# Side-chain edits in a minibinder against a TonB C-terminal domain-containing protein

An exposed strand edge needs backbone hydrogen-bond partners, while the helices around it present a mixture of nonpolar, polar and charged side chains. A 90-residue minibinder had to accommodate both at its site on a TonB C-terminal domain-containing protein from Flavobacteriales. All structures were generated by a model, and the effects on binding were computed from those interfaces rather than measured.

Target sequence: MGILLLYIVRIIEHIVSLSMHMGTLGTCLLLSSLVMQAQNTPLNAPEVMPILNSCAVIEDRAERETCSNQGIMEHIMNKLEYPEEAQNAGIEGTVIVKFIINKKGLVSETKVLEGPPELSKAAETVVRRLPGFTPGTKHGKPVNVERVLPIKFALSHN

Starting binder: SIEEEIFKILDQLTYMADLGDEDFRQELLQILEKYVRGEISNEELLKENEELKEKYVDNLFSFTIHIDKDGNTTFRQYNGVGELQMEVKQ

Backbone model:
């Protein structure tokens, strides 16, 4: 199921690259054939997304979300360090960390999907140590929520 | 033009595919399916896409840690479409 949807998304990516040469009708016809092939993919999304516990008391949704994003940034700033050996070796790159916010609102299962191995432990550790969240919910019940967090490590050059 | 807006929607789908967010991809594909079947108008397509962005993209983000040649650290936070949200120099 997810593998088939990934193939369809990659085909759409290729079509986006080519659609500059096609009119609106041509674009719609290409989309119709690809979207029809993606039919019946179940929707597993939570109805309410996890929010940092420190922000849960904020009543306004947009303000609550801004608070949570800022709190995650502060956690990253305070806990993430550029690994010294990687910095000295000039190693740069993006580490993509997948993680689950469980039904108790805690970060569980972390996995590095992509990234230089010299940077991966630092990125995974900072994600694993995120503070607690309100759990995501569906139909009023807590559910596991899967998230992905890219962390780019960059160095200036002379 | 509506073609340009459709390209922006396709770019969002491509960008989010690299982030691995399956739920966002599934919801966006369902909106696109309604559009190509003629169940929603151009205006409704753009509105549905904005509502989906608010749900997933504004809460999905990436980070950069950058060390300059003098050893100064800068952190950057981007939203799910690559727009800079916050920058802190240390």
């Amino acid at each position: 199921m997810g593998i088939l949807l990934l193939y369809i998304v990659r085909i759409i990516e290729h079509i986006v690259s080519l659609s500059m040469h096609m009119g609106t009708l041509g674009t719609c016809l290409l989309l119709s054939s690809l979207v029809m092939q993606a039919q019946n993919t179940p929707l597993n999304a939570p109805e309410v997304m996890p929010i940092l516990n420190s922000c849960a008391v904020i009543e306004d949704r947009a303000e609550r979300e801004t608070c949570s994003n800022q709190g995650i940034m502060e956690h990253i700033m305070n806990k993430l360090e550029y690994p010294e050996e990687a910095q000295n070796a000039g190693i740069e790159g993006t580490v993509i960390v997948k993680f689950i916010i469980n039904k108790k609102g805690l970060v569980s299962e972390t996995k590095v999907l992509e990234g230089p191995p010299e940077l991966s432990k630092a990125a995974e550790t900072v994600v694993r140590r995120l503070p607690g969240f309100t759990p995501g919910t569906k139909h009023g019940k807590p559910v596991n929520v899967e998230r992905v967090l890219p962390i780019k490590f960059a160095l200036s050059h002379n | 033009s509506i073609e340009e807006e459709i390209f922006k929607i396709l770019d969002q789908l491509t960008y989010m595919a690299d982030l691995g967010d399956e739920d966002f991809r599934q919801e966006l594909l369902q909106i696109l399916e309604k559009y190509v079947r003629g169940e929603i108008s151009n205006e409704e397509l753009l509105k549905e896409n904005e509502e989906l962005k608010e749900k997933y993209v504004d809460n999905l983000f990436s980070f950069t840690i950058h060390i300059d040649k003098d050893g100064n650290t800068t952190f950057r936070q981007y939203n799910g479409v690559g727009e800079l949200q916050m920058e802190v120099k240390q």

Each variant was made from and compared with the baseline, the best design up to that point. Residues belong to the binder unless identified as the target's.

1. V36T and F63Q were made together. V36, in helix 2, had touched target L31, while F63, in strand 1, lay against target I72, M73, I76 and L149 and paired its backbone with target P150 and K152. Predicted binding was greatly reduced. The binder could no longer be placed with confidence. A polar amide probably suited that nonpolar patch poorly, although V36T may have contributed.

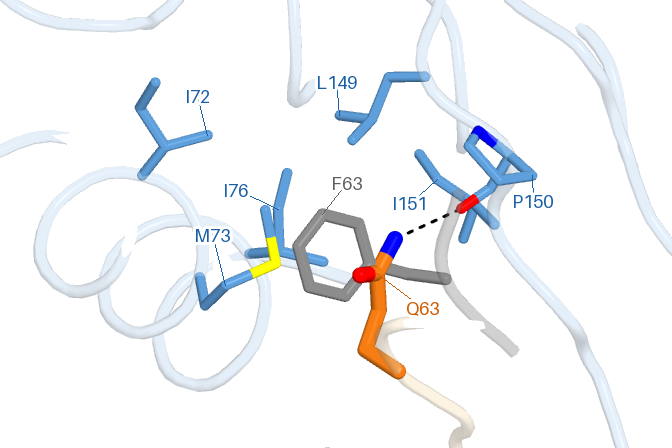
F63Q beside target I72, M73, I76 and L149, with the old side chain gray, the new one orange and target residues blue. Each close-up shows one of several predicted models, with close polar atoms joined by dashes; only those that persist from model to model count as bonds in the text.

2. T64F replaced a strand 1 threonine that rested on target K152. The edit was computed to be unfavorable. The ring kept that contact and reached target A154, but the binder shifted, gaining some contacts while losing others with target V35, A45 and I72. The extra bulk may have disturbed the wider fit.

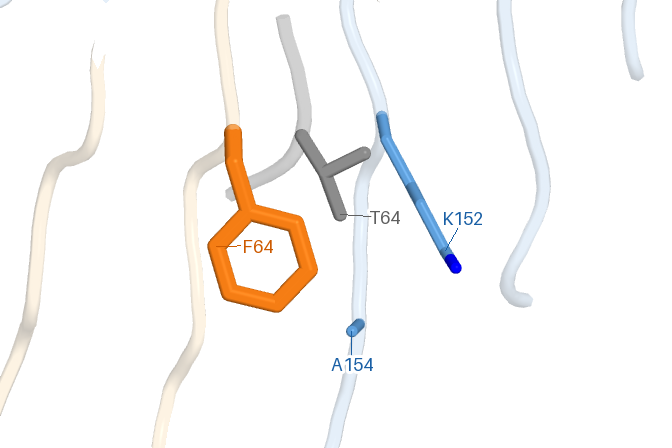
T64F with target K152 and A154.

3. D23N changed a helix 2 residue touching target A45, and F63I changed the ring lying against target I72, M73, I76 and L149. The result was a large predicted gain, and both edits entered the baseline. N23 only grazed target L43 and N44. I63 gave up target I72 but retained its other neighbors and the backbone pairing. As the binder shifted, I6 and F7 in helix 1 met target L4. Isoleucine, compact and well suited to strands, may have allowed better seating, but neither edit was tested alone.

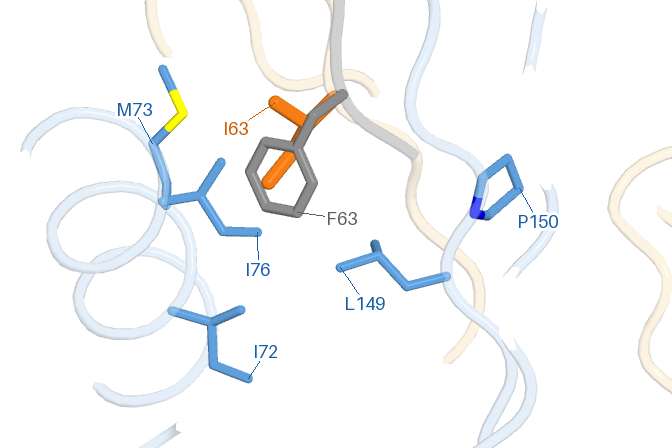
F63I among target I72, M73, I76, L149 and P150.

4. L19V was paired with F75W. L19, in helix 1, had contacted target P150, and F75, in strand 2, had covered target M73, I76, M77 and L80. The calculation disfavored this variant. W75 kept the same partners, whereas V19 had no consistent contact and nearby A17 and D18 lost target I15 and H14, respectively. Shortening the leucine plausibly loosened this part of helix 1, though the edits were not separated.

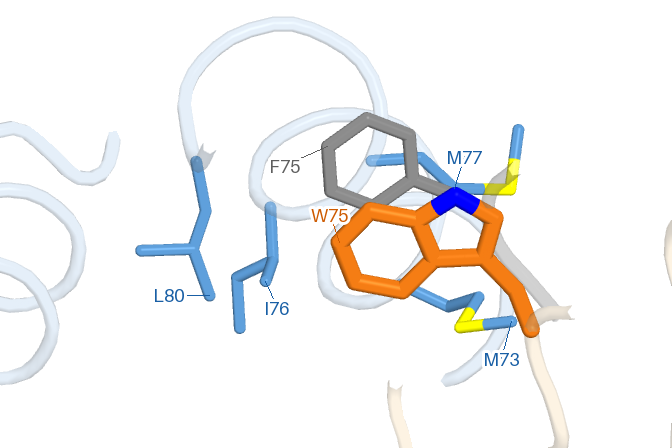
F75W against target M73, I76, M77 and L80.

5. F7Y added a hydroxyl to a helix 1 ring that sat among target I3, L4 and Y7. By the model, the variant was less likely to bind. The new tyrosine found no stable partner, and L10 left target Y7, I8 and I11 as the binder moved. The cost of burying a hydroxyl may have prompted the move, which a new salt bridge from D21 to target R147 apparently did not offset.

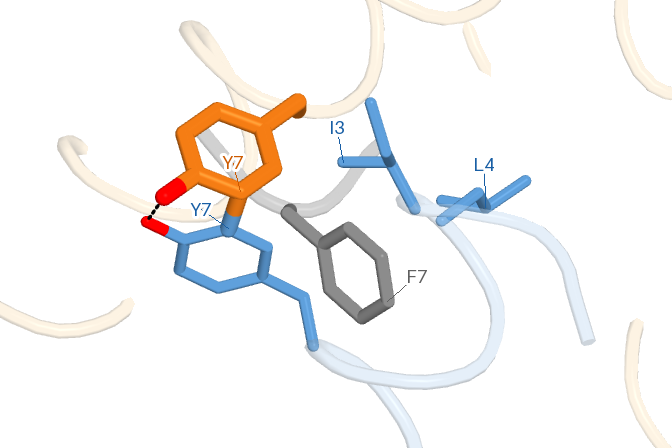
F7Y near target I3, L4 and Y7.

6. L10E and D21T altered a helix 1 leucine nestled against target Y7, I8 and I11 and a loop aspartate that brushed target V148. A predicted loss followed. In a shifted pose, E10 hydrogen-bonded to target S33 and touched target L34, T21 remained peripheral, and I6 and F7 lost target L4. A carboxylate is costly to bury, so L10E was the likelier cause.

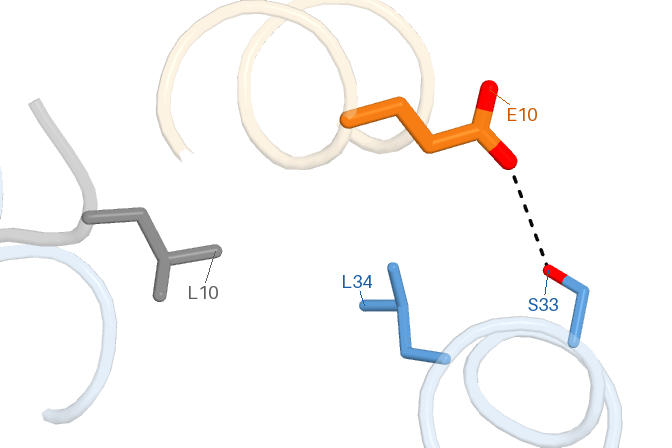
L10E with target S33 and L34, the old binder laid onto the new pose.

7. F61W and I63T were combined. F61, in the loop before strand 1, had contacted target N69, I72 and L149, and I63 had contacted target M73, I76 and L149. The pair was computed to be strongly unfavorable. No reliable arrangement of the complex emerged. Threonine is branched like isoleucine but smaller and polar, so lost nonpolar packing, crowding by the tryptophan, or both could have been responsible.

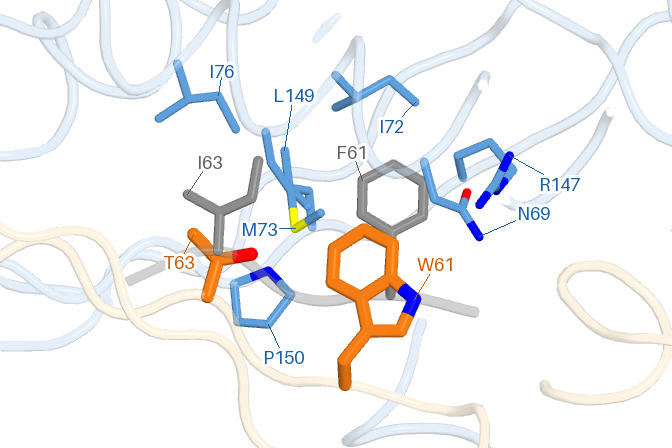
I63T and F61W with target N69, I72, M73, I76 and L149.

8. N59R replaced a helix 3 asparagine whose backbone hydrogen-bonded to target R147. Predicted binding was improved, and R59 joined N23 and I63 in the baseline. Arginine preserved the backbone bond, lay along target M49 and formed a salt bridge with target E65. These additions probably outweighed repulsion from the nearby positive charge of target R61.

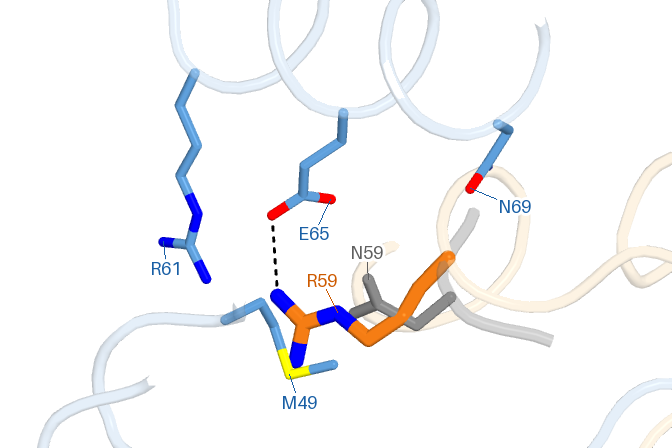
N59R with target M49, R61, E65 and N69.

9. E33L accompanied F75W. E33, in helix 2, had touched target V35 and Q39, and F75 had lain over target M73, I76, M77 and L80. Predicted binding was essentially unchanged, and the baseline was retained. L33 met target I12, V35 and A38, and W75 kept the old ring's partners. However, I63 lost target I76, and I65 lost target L80 and E81. Gains along the helices may have balanced losses along the strand.

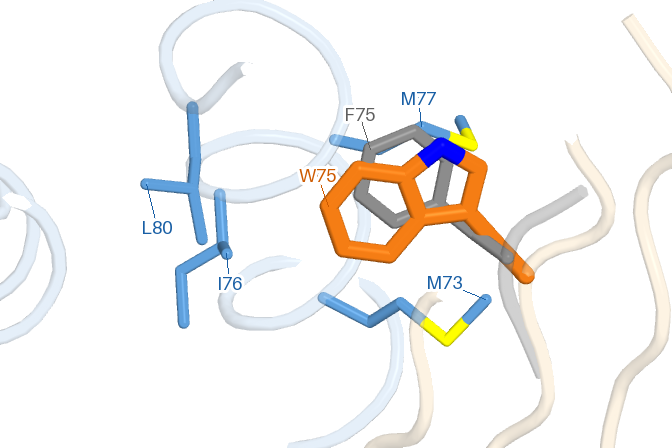
F75W beside target M73, I76, M77 and L80.

10. I63S and I67M both fell in strand 1, where I63 had faced target M73, I76 and L149, and I67 had faced target Y82, Q87 and L155. The predicted loss was large. The model could not settle on a bound position. Glutamine, threonine and serine at position 63 had now all coincided with this behavior, suggesting a need for a nonpolar side chain, although each came with a second edit.

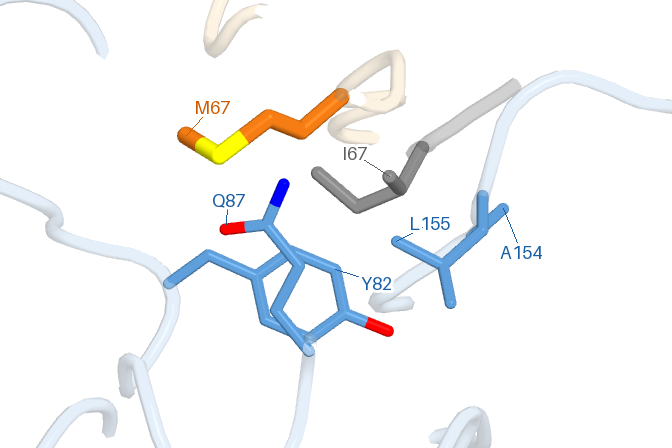
I67M with target Y82, Q87, A154 and L155.

11. F61Y and F75W enlarged two rings, the first adjoining target N69, I72 and L149, the second target M73, I76, M77 and L80. The calculation strongly disfavored the combination. Y61 lost target I72, W75 lost target M73, and helix 1 slipped away from target I3 and L4. Because F75W had been tolerated in variant 9, the added hydroxyl or the combined bulk was the more plausible cause.

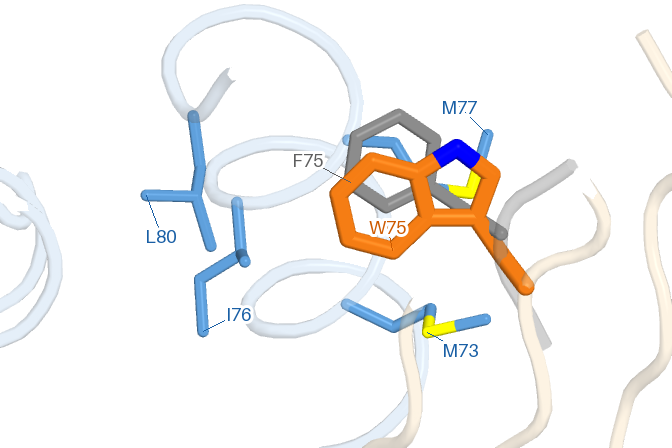
F75W and target M73, I76, M77 and L80.

12. K69L was made with Q77T. K69, in a loop, had lightly touched target S156 and N158, while Q77, in strand 2, had contacted target M73 and hydrogen-bonded to the backbone of target N69. Predicted binding was sharply reduced. L69 settled against target S156, H157 and N158, and T77 kept target M73 but lost the hydrogen bond. The binder also shifted, breaking hydrogen bonds from D11 and D18 to target Y7 and H14. Threonine was probably too short to replace glutamine, though either edit could have driven the shift.

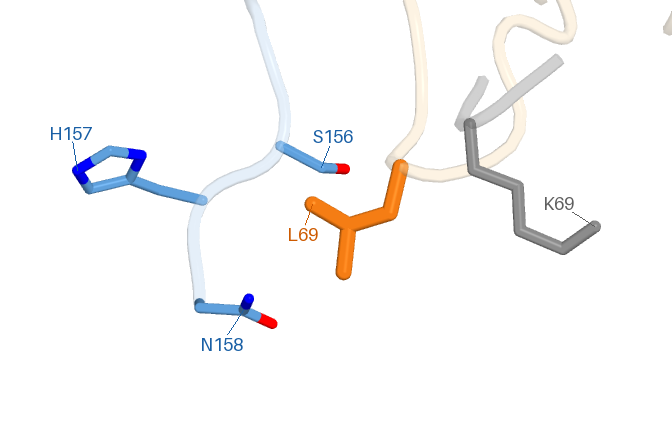
K69L with target S156, H157 and N158, the old binder superimposed on the new pose.

13. Y35V and Q90W changed a helix 2 tyrosine lying against target L5 and I8 and the terminal glutamine, which hydrogen-bonded to the backbone of target M77. This variant was much less likely to bind, by the model. V35 met target L31 instead, W90 touched target M77 without the hydrogen bond, and the displaced binder lost the contact between L19 and target P150. Either edit may have removed a restraint on its orientation.

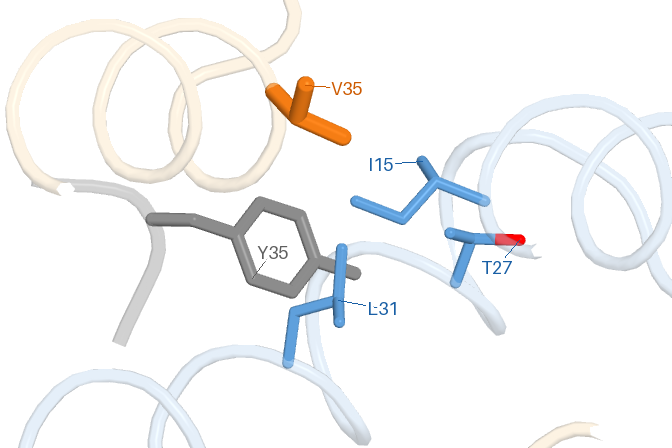
Y35V with target I15, T27 and L31, the old binder overlaid on the new pose.

14. F7V put a small branched residue in place of the ring adjoining target I3, L4 and Y7. The calculation showed no clear preference, so the baseline stood. V7 reached only target Y7, and L32 lost target I11. Taken with F7Y, this suggested that nonpolar character mattered more than size at position 7.

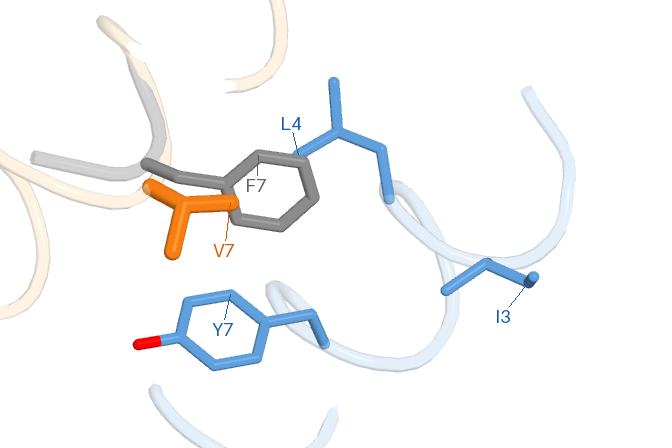
F7V near target I3, L4 and Y7.

15. T14L and S62Y enlarged a helix 1 threonine that skimmed target I11 and H14 and a strand 1 serine resting on target P150. Together they gave a large predicted loss. L14 contacted target L34 and A38, Y62 added target G2, and I6 and F7 left target L4. Either larger side chain may have steered helix 1 onto a less suitable surface.

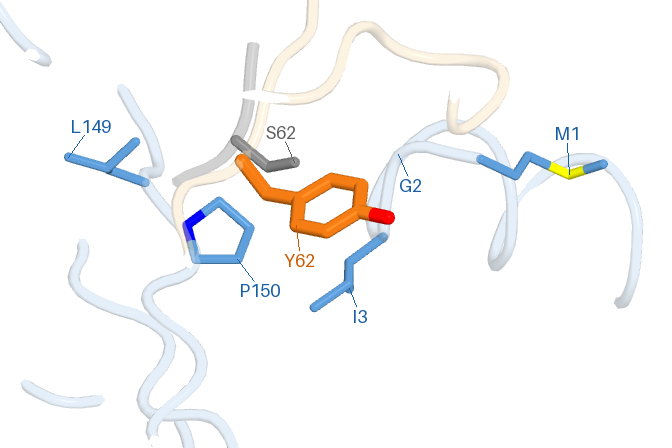
S62Y with target M1, G2, I3, L149 and P150.

The best design overall was variant 8, which carried D23N, N59R and F63I. Its interface was modelled with confidence, and its predicted binding was greatly improved over the start.

Final binder: SIEEEIFKILDQLTYMADLGDENFRQELLQILEKYVRGEISNEELLKENEELKEKYVDRLFSITIHIDKDGNTTFRQYNGVGELQMEVKQ

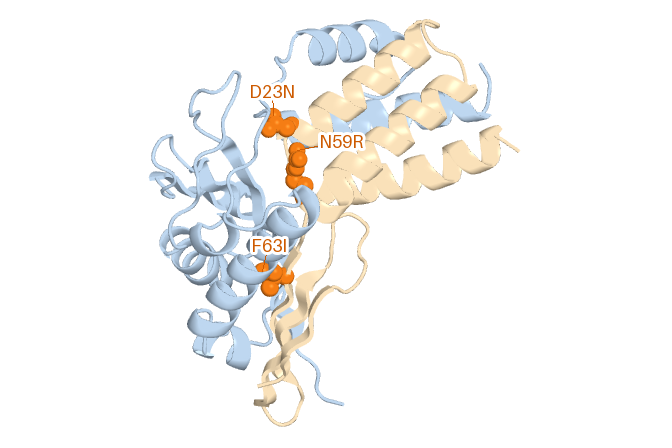
The whole final complex, with the target pale blue, the binder pale orange and side chains that differ from the start as orange spheres.

For this target, the predictions favored a binder strand whose backbone paired with target P150, K152, A154 and S156 through I63, I65 and I67. Nonpolar side chains at 61, 63 and 75 covered the adjoining patch of target I72, M73, I76, M77 and L149, with phenylalanine, isoleucine and phenylalanine the best combination tried. A second nonpolar face, including F7, L10 and Y35, met the target's N-terminal helix, and valine also served at position 7. At the rim, arginine at 59, within reach of target E65, was the only edit to give a predicted gain by itself.

The calculations disfavored tyrosine at 7 and phenylalanine at 64. Less certainly, because the edits came in pairs, they argued against polar residues at 63, a negative charge at 10, added bulk at 14, 61 or 62, shorter side chains at 19 or 35, and replacement of the hydrogen-bonding glutamines at 77 and 90.